Mutating a minibinder against an RpiB/LacA/LacB family sugar-phosphate isomerase

The target is an RpiB/LacA/LacB family sugar-phosphate isomerase from Pasteurellaceae.

Target sequence: MKRIAIGSDHIGLEHKAFLIDKLTKQGHLVTDMGTYSAERTHYPIYAESVAQAIKQNKVDMGILICGTGVGISIAANKISGIRCALCSEEITALMCREHNDANIIAFGANIISPQKALALATLWLNTPYDGGRHQQRLDMIEDLATK

Starting binder, the initial reference: PAIVLGAVLNDKGNLYVVLETEEPPIQVKLKADKDGKVHPSKKKVQEIVKEQGIDPDEVGDETFRDIVKAFKKLQ

Co-folded model of the target and the binder:
């Protein structure tokens, strides 16, 4: 069971609603950080909301969705302590957990189906971080933010 | 019957399969042997599914055939 914050722009609404339903049925506590309507909006808003929920220890992990996933992942990664992985294939969803301890996964609603997003999120949520030799690189990544 | 949503091999050769069951989707991990090779079997998948509280009969011959098909695409 994970505490999950999920956010999207207007393009990601359908994927977000589908993931909320399915992940809640898997027993996760899912908090919807918006958007809530099809009205055009700006993805950095939701990247920040989800990232801050993680930093404030209100949730364990986050999911972000926009048209391609690219912009929302870039925005999230500007926030210290966040490791957002944009995933479109199972290998990246698996490895971003095992090797990179990604605390946010991002999807492109125009790139993958809701079912694919569910498969990737399931892999990512249920795969533990390996720790060990990978931690030094995570520490180096975080040090970049102090420059 | 369970539906294969995705499959992947990690860098150690372990096979991960995501199955949509009548309940929530589950992840099945088939561990590689000492040579880095995985040998899927229906019985092993059924055992793992049962350990997670899912009816092993959701993994029938058709589901297992789909698991093998997905595995072959990874090689």
């Amino acid at each position: 069971m994970k505490r999950i914050a999920i956010g999207s722009d207007h393009i990601g609404l359908e994927h977000k609603a589908f993931l909320i339903d399915k992940l809640t049925k898997q027993g996760h506590l899912v908090t919807d950080m918006g958007t809530y309507s099809a009205e055009r909006t700006h993805y950095p808003i939701y990247a920040e909301s989800v990232a801050q929920a993680i930093k404030q220890n209100k949730v364990d992990m986050g999911i972000l969705i926009c048209g391609t996933g690219v912009g929302i992942s870039i925005a999230a990664n500007k926030i210290s302590g966040i490791r957002c992985a944009l995933c479109s294939e199972e290998i990246t969803a698996l490895m971003c957990r095992e090797h990179n301890d990604a605390n946010i996964i991002a999807f492109g609603a125009n790139i993958i189906s809701p079912q694919k997003a569910l498969a990737l999120a399931t892999l990512w949520l249920n795969t533990p971080y390996d720790g060990g030799r990978h931690q030094q690189r995570l520490d180096m990544i975080e040090d970049l933010a102090t420059k | 019957p369970a539906i294969v949503l995705g499959a992947v091999l990690n860098d150690k050769g372990n096979l991960y399969v995501v199955l949509e069951t009548e309940e929530p989707p589950i992840q099945v991990k088939l561990k590689a042997d000492k040579d880095g090779k995985v040998h899927p079997s229906k019985k092993k998948v059924q055992e793992i599914v049962k350990e997670q509280g899912i009816d092993p009969d959701e993994v029938g011959d058709e589901t297992f055939r789909d698991i093998v098909k997905a595995f072959k695409k990874l090689q």

All structures and binding effects described here are predicted by computation, and none has been measured.

1. The first variant combines A7Y and N10H on the binder's first strand, where Ala7 grazes target Glu90 and Asn10 hydrogen-bonds to target Glu98. It is predicted to bind more weakly than the reference. The binder cannot be placed reliably; tyrosine may be too bulky here, but the pairing leaves the cause open.

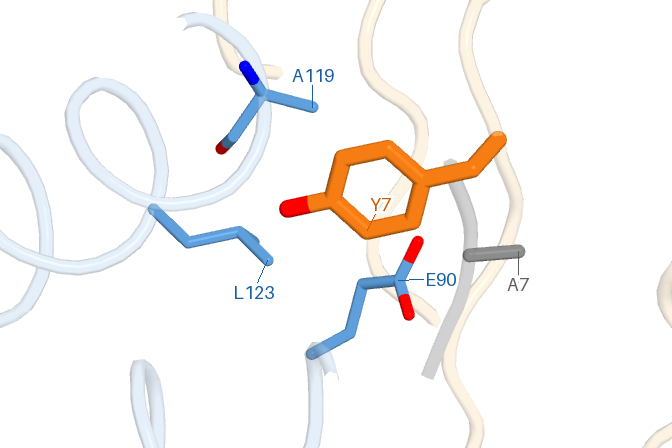
A7Y overlaid on the reference pose near target Glu90, Ala119 and Leu123, with the old side chain gray, the new one orange and target residues blue. Throughout, dashed lines are the polar contacts of just the one model drawn; the description keeps to bonds found in a majority of the models.

2. L5Y replaces a first-strand leucine that lightly touches target Glu90, Leu118 and Ala119. Computed binding goes down. No dependable arrangement of the complex emerges, perhaps because the larger, rigid ring does not fit against the target's helices.

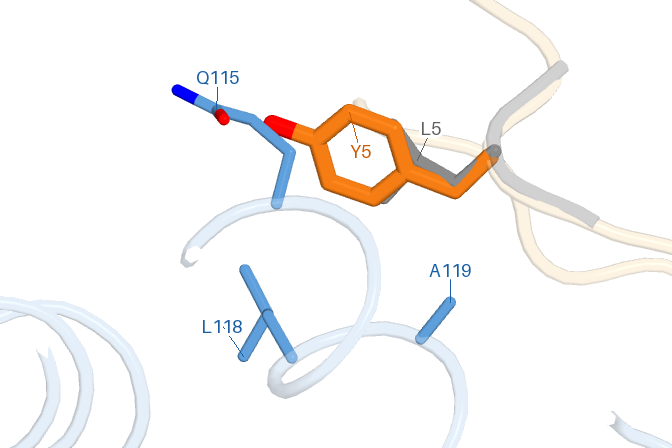
L5Y beside target Gln115, Leu118 and Ala119.

3. V8A shortens a first-strand valine lying against target Glu90, Ile91, Leu94 and Leu123, while P24R replaces a loop proline resting on target Lys25 and Gln26. The variant is predicted to bind far more tightly and becomes the reference. Ala8 keeps only Glu90, and Arg24 keeps both of proline's partners. Binder Leu5, Asn10 and Pro25 gain contacts with target Leu118, Leu94 and Lys22, respectively. A smaller side chain or a freer loop may let the binder settle closer, though neither mutation can be credited alone.

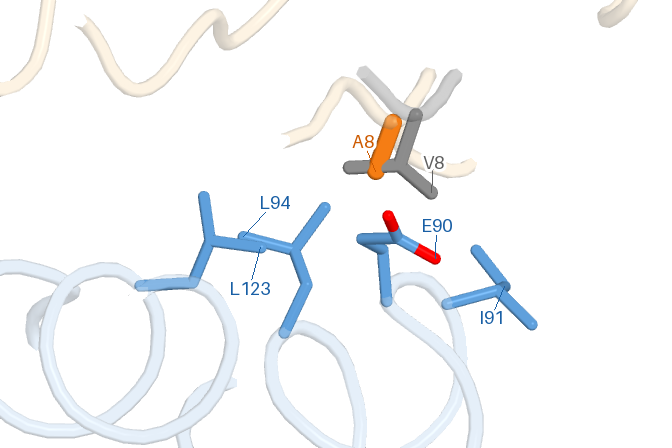
V8A among target Glu90, Ile91, Leu94 and Leu123.

4. K12R and R24F alter the binder's loops, where Lys12 forms a salt bridge with target Asp130 and Arg24 meets target Lys25 and Gln26. Computed binding goes down. Arg12 bridges to target Glu98 as well as Asp130, and Phe24 keeps the same neighbours, but binder Pro25 loses target Lys22. An aromatic ring may suit that polar patch poorly, although its effect is not isolated.

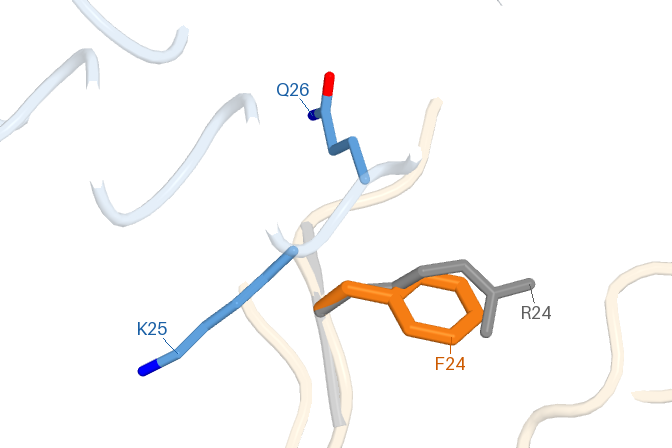
R24F next to target Lys25 and Gln26.

5. R24Q comes with P25T on the binder's third strand. Arg24 contacts target Lys25 and Gln26, while Pro25 touches target Lys22, Gln26 and Leu118 and has a backbone hydrogen bond to Gln26. Predicted binding is about unchanged, so the reference stays. Gln24 only brushes its partners, and Thr25 retains the backbone bond and Leu118. The mutations could each be neutral or could cancel.

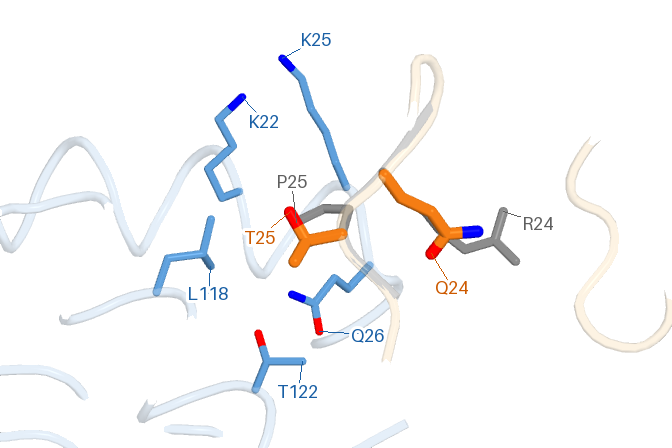
R24Q and P25T with target Lys22, Lys25, Gln26, Leu118 and Thr122.

6. V18N changes a second-strand valine nestled against target Ala119, Thr122 and Leu123. Computed binding goes down sharply. The binder has no reliable placement, and a likely reason is that an amide gives up water on this largely nonpolar patch without finding good hydrogen bonds in return.

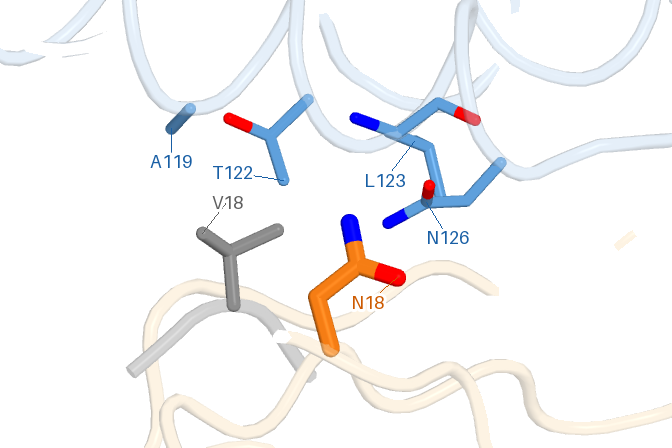
V18N facing target Ala119, Thr122, Leu123 and Asn126.

7. P25T alone replaces the proline that touches target Lys22, Gln26 and Leu118. This variant is predicted to bind more tightly and is carried forward as the reference. Thr25 lies against Gln26 and Leu118, without the Lys22 contact or the backbone bond to Gln26, so contacts do not explain the gain. Threonine's preference for strands might. The result also suggests that R24Q offsets this benefit in variant 5.

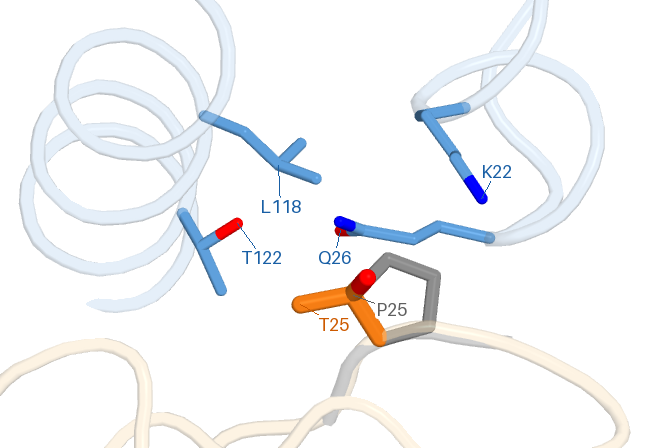
P25T near target Lys22, Gln26, Leu118 and Thr122.

8. D11I and Y16I are made together. In a binder loop, Asp11 touches target Met95 and hydrogen-bonds to His99, close to the like-charged Glu98. On the second strand, Tyr16 covers target Leu94 and Leu123 and hydrogen-bonds to Glu98. Computed binding goes down. Ile11 contacts Met95 and Glu98, and Ile16 only Leu123. Binder Ala8 trades target Glu90 for Leu94, while binder Asn10 and Lys12 lose their bonds to target Glu98 and Asp130. Losing this polar network probably outweighs any relief of charge repulsion.

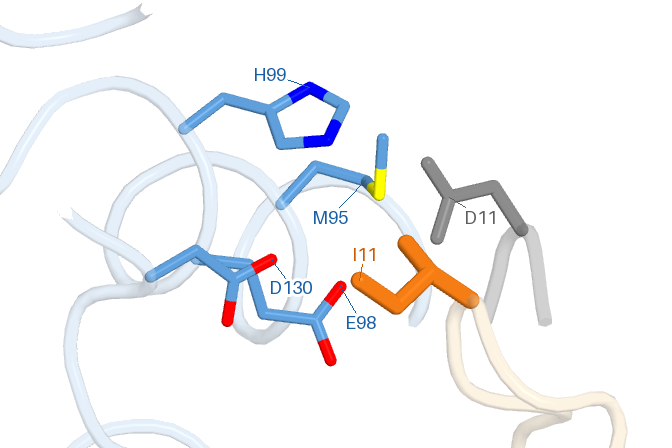
D11I with target Met95, Glu98, His99 and Asp130.

9. N10G removes a first-strand side chain that rests on target Leu94 and Glu98 and hydrogen-bonds to the latter. Computed binding holds roughly level, and the reference is kept. Gly10 merely skims target Leu94 and Met95, so the asparagine's hydrogen bond appears dispensable.

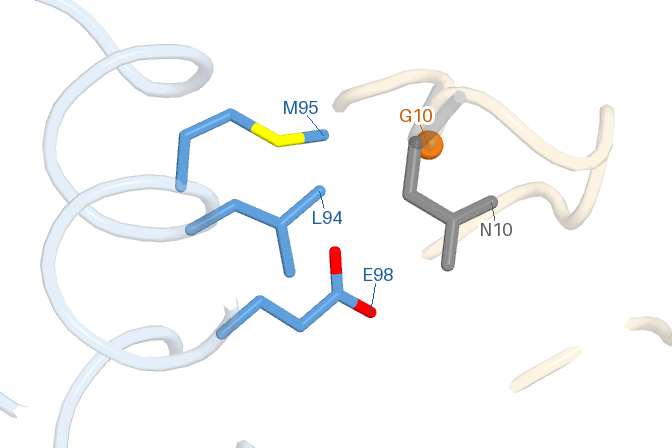
N10G beside target Leu94, Met95 and Glu98.

10. Y16H replaces the tyrosine spanning target Leu94, Leu123 and Glu98, and E23D shortens a loop glutamate in faint contact with target Lys25. The variant is predicted to bind more weakly. His16 retains only Leu94, and Asp23 remains peripheral. Binder Thr25 gains a backbone hydrogen bond to target Gln26, but binder Leu5 loses target Leu118. Histidine's shorter reach is the likelier cause, though it is not tested alone.

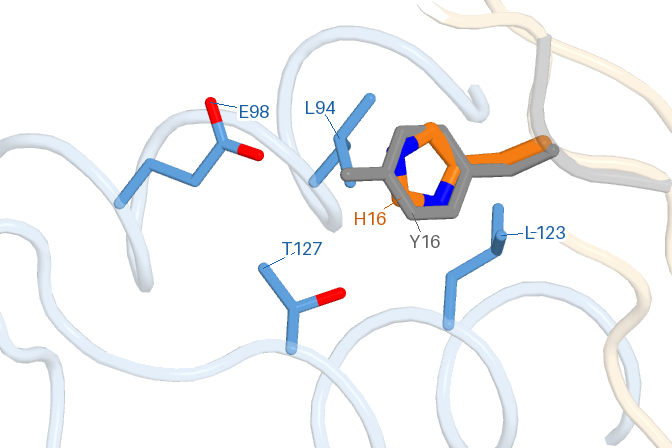
Y16H among target Leu94, Glu98, Leu123 and Thr127.

11. N10H, now alone, replaces the asparagine touching target Leu94 and Glu98. Predicted binding stays about the same, and the mutation is not kept. His10 still contacts and hydrogen-bonds to Glu98, while binder Asp11 loses target Met95 and His99 along with its unfavorable closeness to Glu98. Tolerance of histidine points to A7Y as the problem in variant 1, although the reference has changed since.

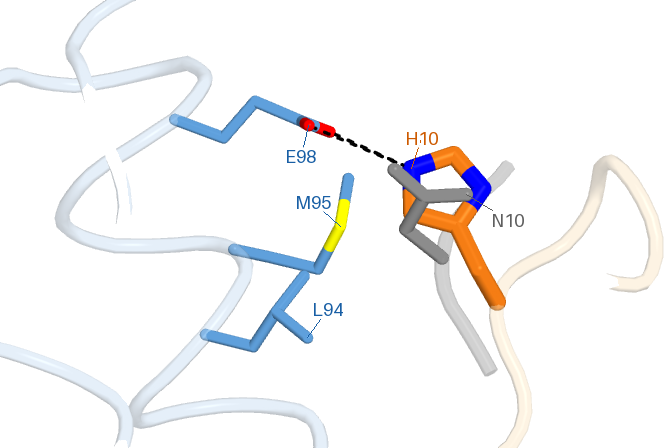
N10H near target Leu94, Met95 and Glu98.

12. K12R is paired with the second-strand mutation E20D. Binder Lys12 and Glu20 form salt bridges with target Asp130 and Lys22, respectively. Computed binding is essentially unchanged, leaving the reference in place. Arg12 adds a bridge to target Glu98, Asp20 has no lasting partner, and binder Thr25 gains a backbone bond to target Gln26. Gains and losses may balance, or these bridges may matter little.

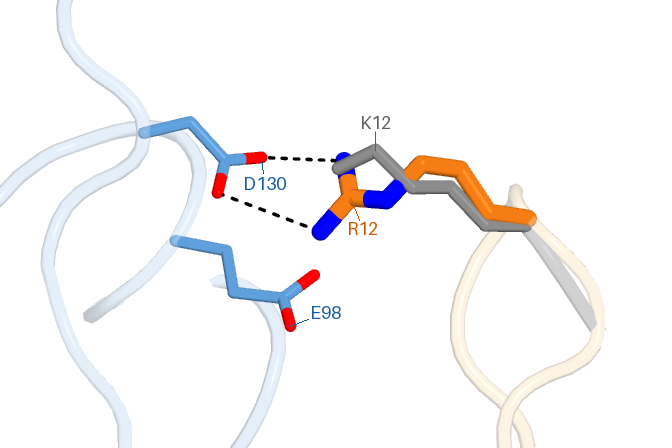
K12R with target Glu98 and Asp130.

13. A8N replaces the first-strand alanine that sits against target Glu90. The variant is predicted to bind far more weakly. Its position on the target is uncertain; a larger, polar group plausibly fits badly beside the target's hydrophobic Ile91 and Leu94.

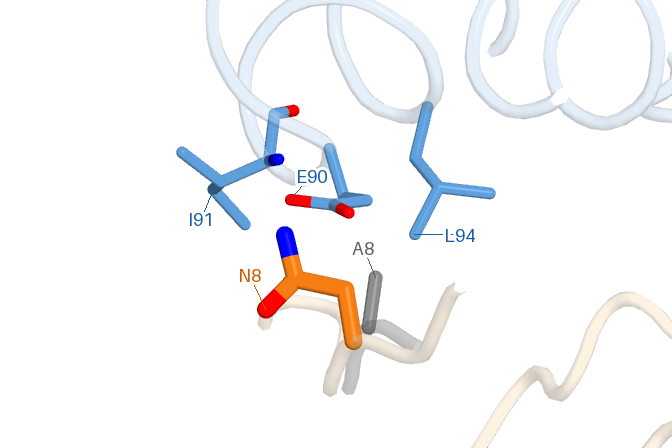
A8N facing target Glu90, Ile91 and Leu94.

14. R24G and T25V change binder Arg24, which leans on target Lys25, and binder Thr25, which meets target Gln26 and Leu118. Computed binding goes down steeply. Gly24 makes no persistent contact, Val25 adds target Thr122 to threonine's partners, and binder Leu5 loses target Leu118. Glycine may loosen the loop as well as remove a contact, but either mutation could contribute.

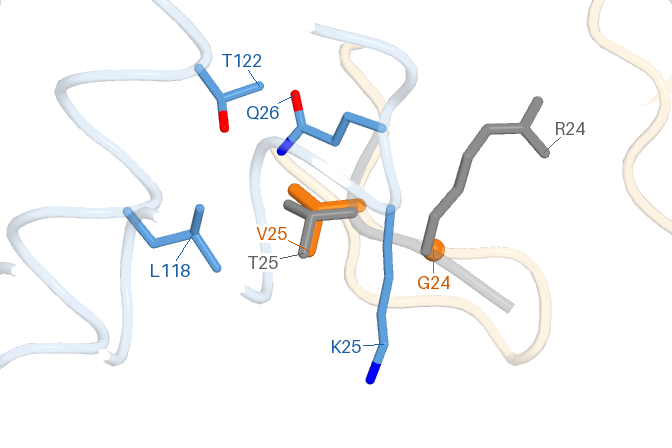
R24G and T25V beside target Lys25, Gln26, Leu118 and Thr122.

15. K12E reverses the charge paired with target Asp130, and V18F enlarges the valine on target Ala119, Thr122 and Leu123. With both, the binder is predicted to bind much more weakly. No trustworthy model of the complex results. Repulsion from Asp130 and crowding by the phenyl ring are both plausible and cannot be separated.

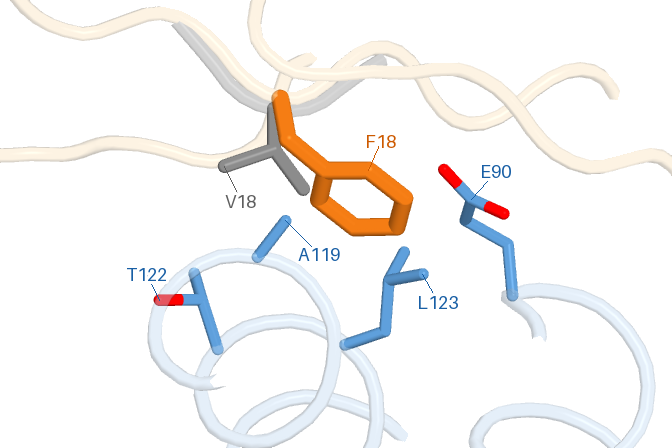
V18F overlaid on the reference pose near target Glu90, Ala119, Thr122 and Leu123.

16. Y16K exchanges the tyrosine that covers target Leu94 and Leu123 and hydrogen-bonds to Glu98. Computed binding goes down. Lys16 still reaches both leucines but bonds to target Thr127 instead. Binder Lys12 loses its bridge to target Asp130, and binder Gln27 loses target Leu123. A flexible chain seems to support the surrounding contacts less well than the ring does.

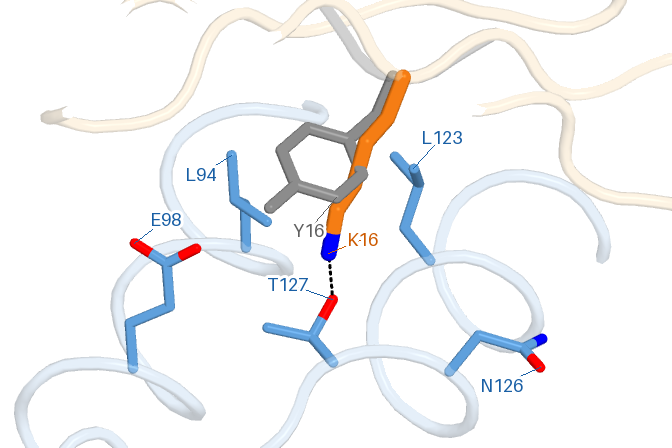
Y16K with target Leu94, Glu98, Leu123, Asn126 and Thr127.

17. T25V swaps a hydroxyl for a methyl on the third-strand residue touching target Gln26 and Leu118. The variant is predicted to bind more weakly. Val25 contacts target Thr122 instead, and binder Leu5 and Glu20 lose target Leu118 and Lys22. Valine also favors strands, so threonine's polarity probably matters beside Gln26. The larger drop in variant 14 suggests that R24G carries its own cost.

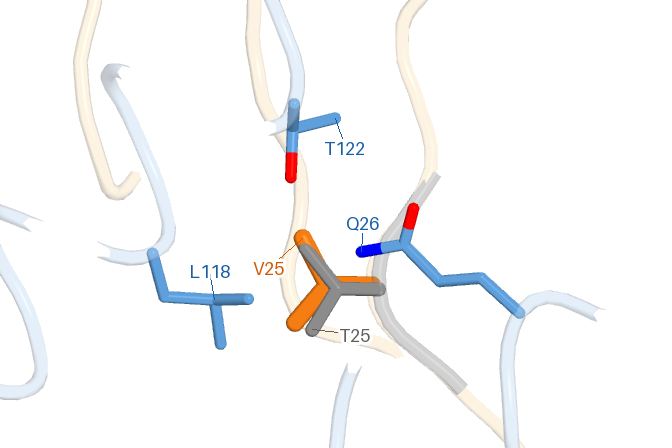
T25V near target Gln26, Leu118 and Thr122.

The best design overall is variant 7, which carries V8A, P24R and P25T. Its interface is modelled with confidence, and it is predicted to bind far more tightly than the starting binder.

Final sequence: PAIVLGAALNDKGNLYVVLETEERTIQVKLKADKDGKVHPSKKKVQEIVKEQGIDPDEVGDETFRDIVKAFKKLQ

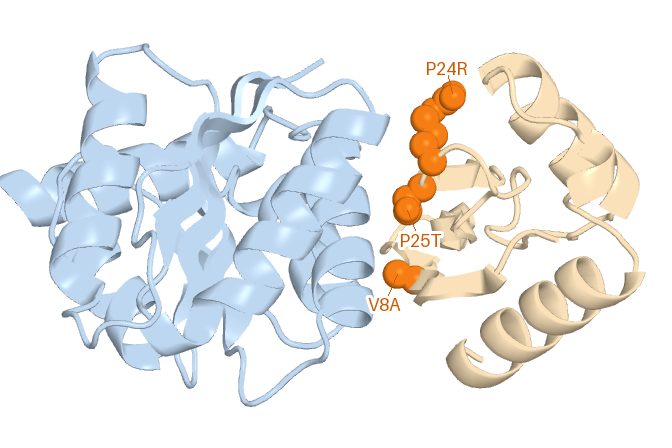
The final complex, with the target pale blue, the binder pale orange and the side chains from V8A, P24R and P25T as orange spheres.

The predictions favor compact, nonpolar side chains where the binder's strands cross the target's helices: Val18 on target Ala119, Thr122 and Leu123, Ala8 against target Glu90, and Leu5 on target Leu118. At binder position 16 they favor tyrosine, the only residue tried that both covers target Leu94 and Leu123 and hydrogen-bonds to Glu98. Near target Lys25 and Gln26, the binder does best with the long, polar Arg24 and the small, hydroxyl-bearing Thr25.

A positive residue at binder position 12, facing target Asp130, and binder Asp11, facing target His99, seem worth keeping, though neither is changed alone. Binder position 10 is permissive, accepting glycine or histidine. The predictions disfavor asparagine at binder positions 8 and 18, tyrosine at 5, lysine at 16 and valine at 25. Paired mutations also argue, less firmly, against aromatic rings at 7, 18 and 24, glycine or glutamine at 24, and a negative charge at 12.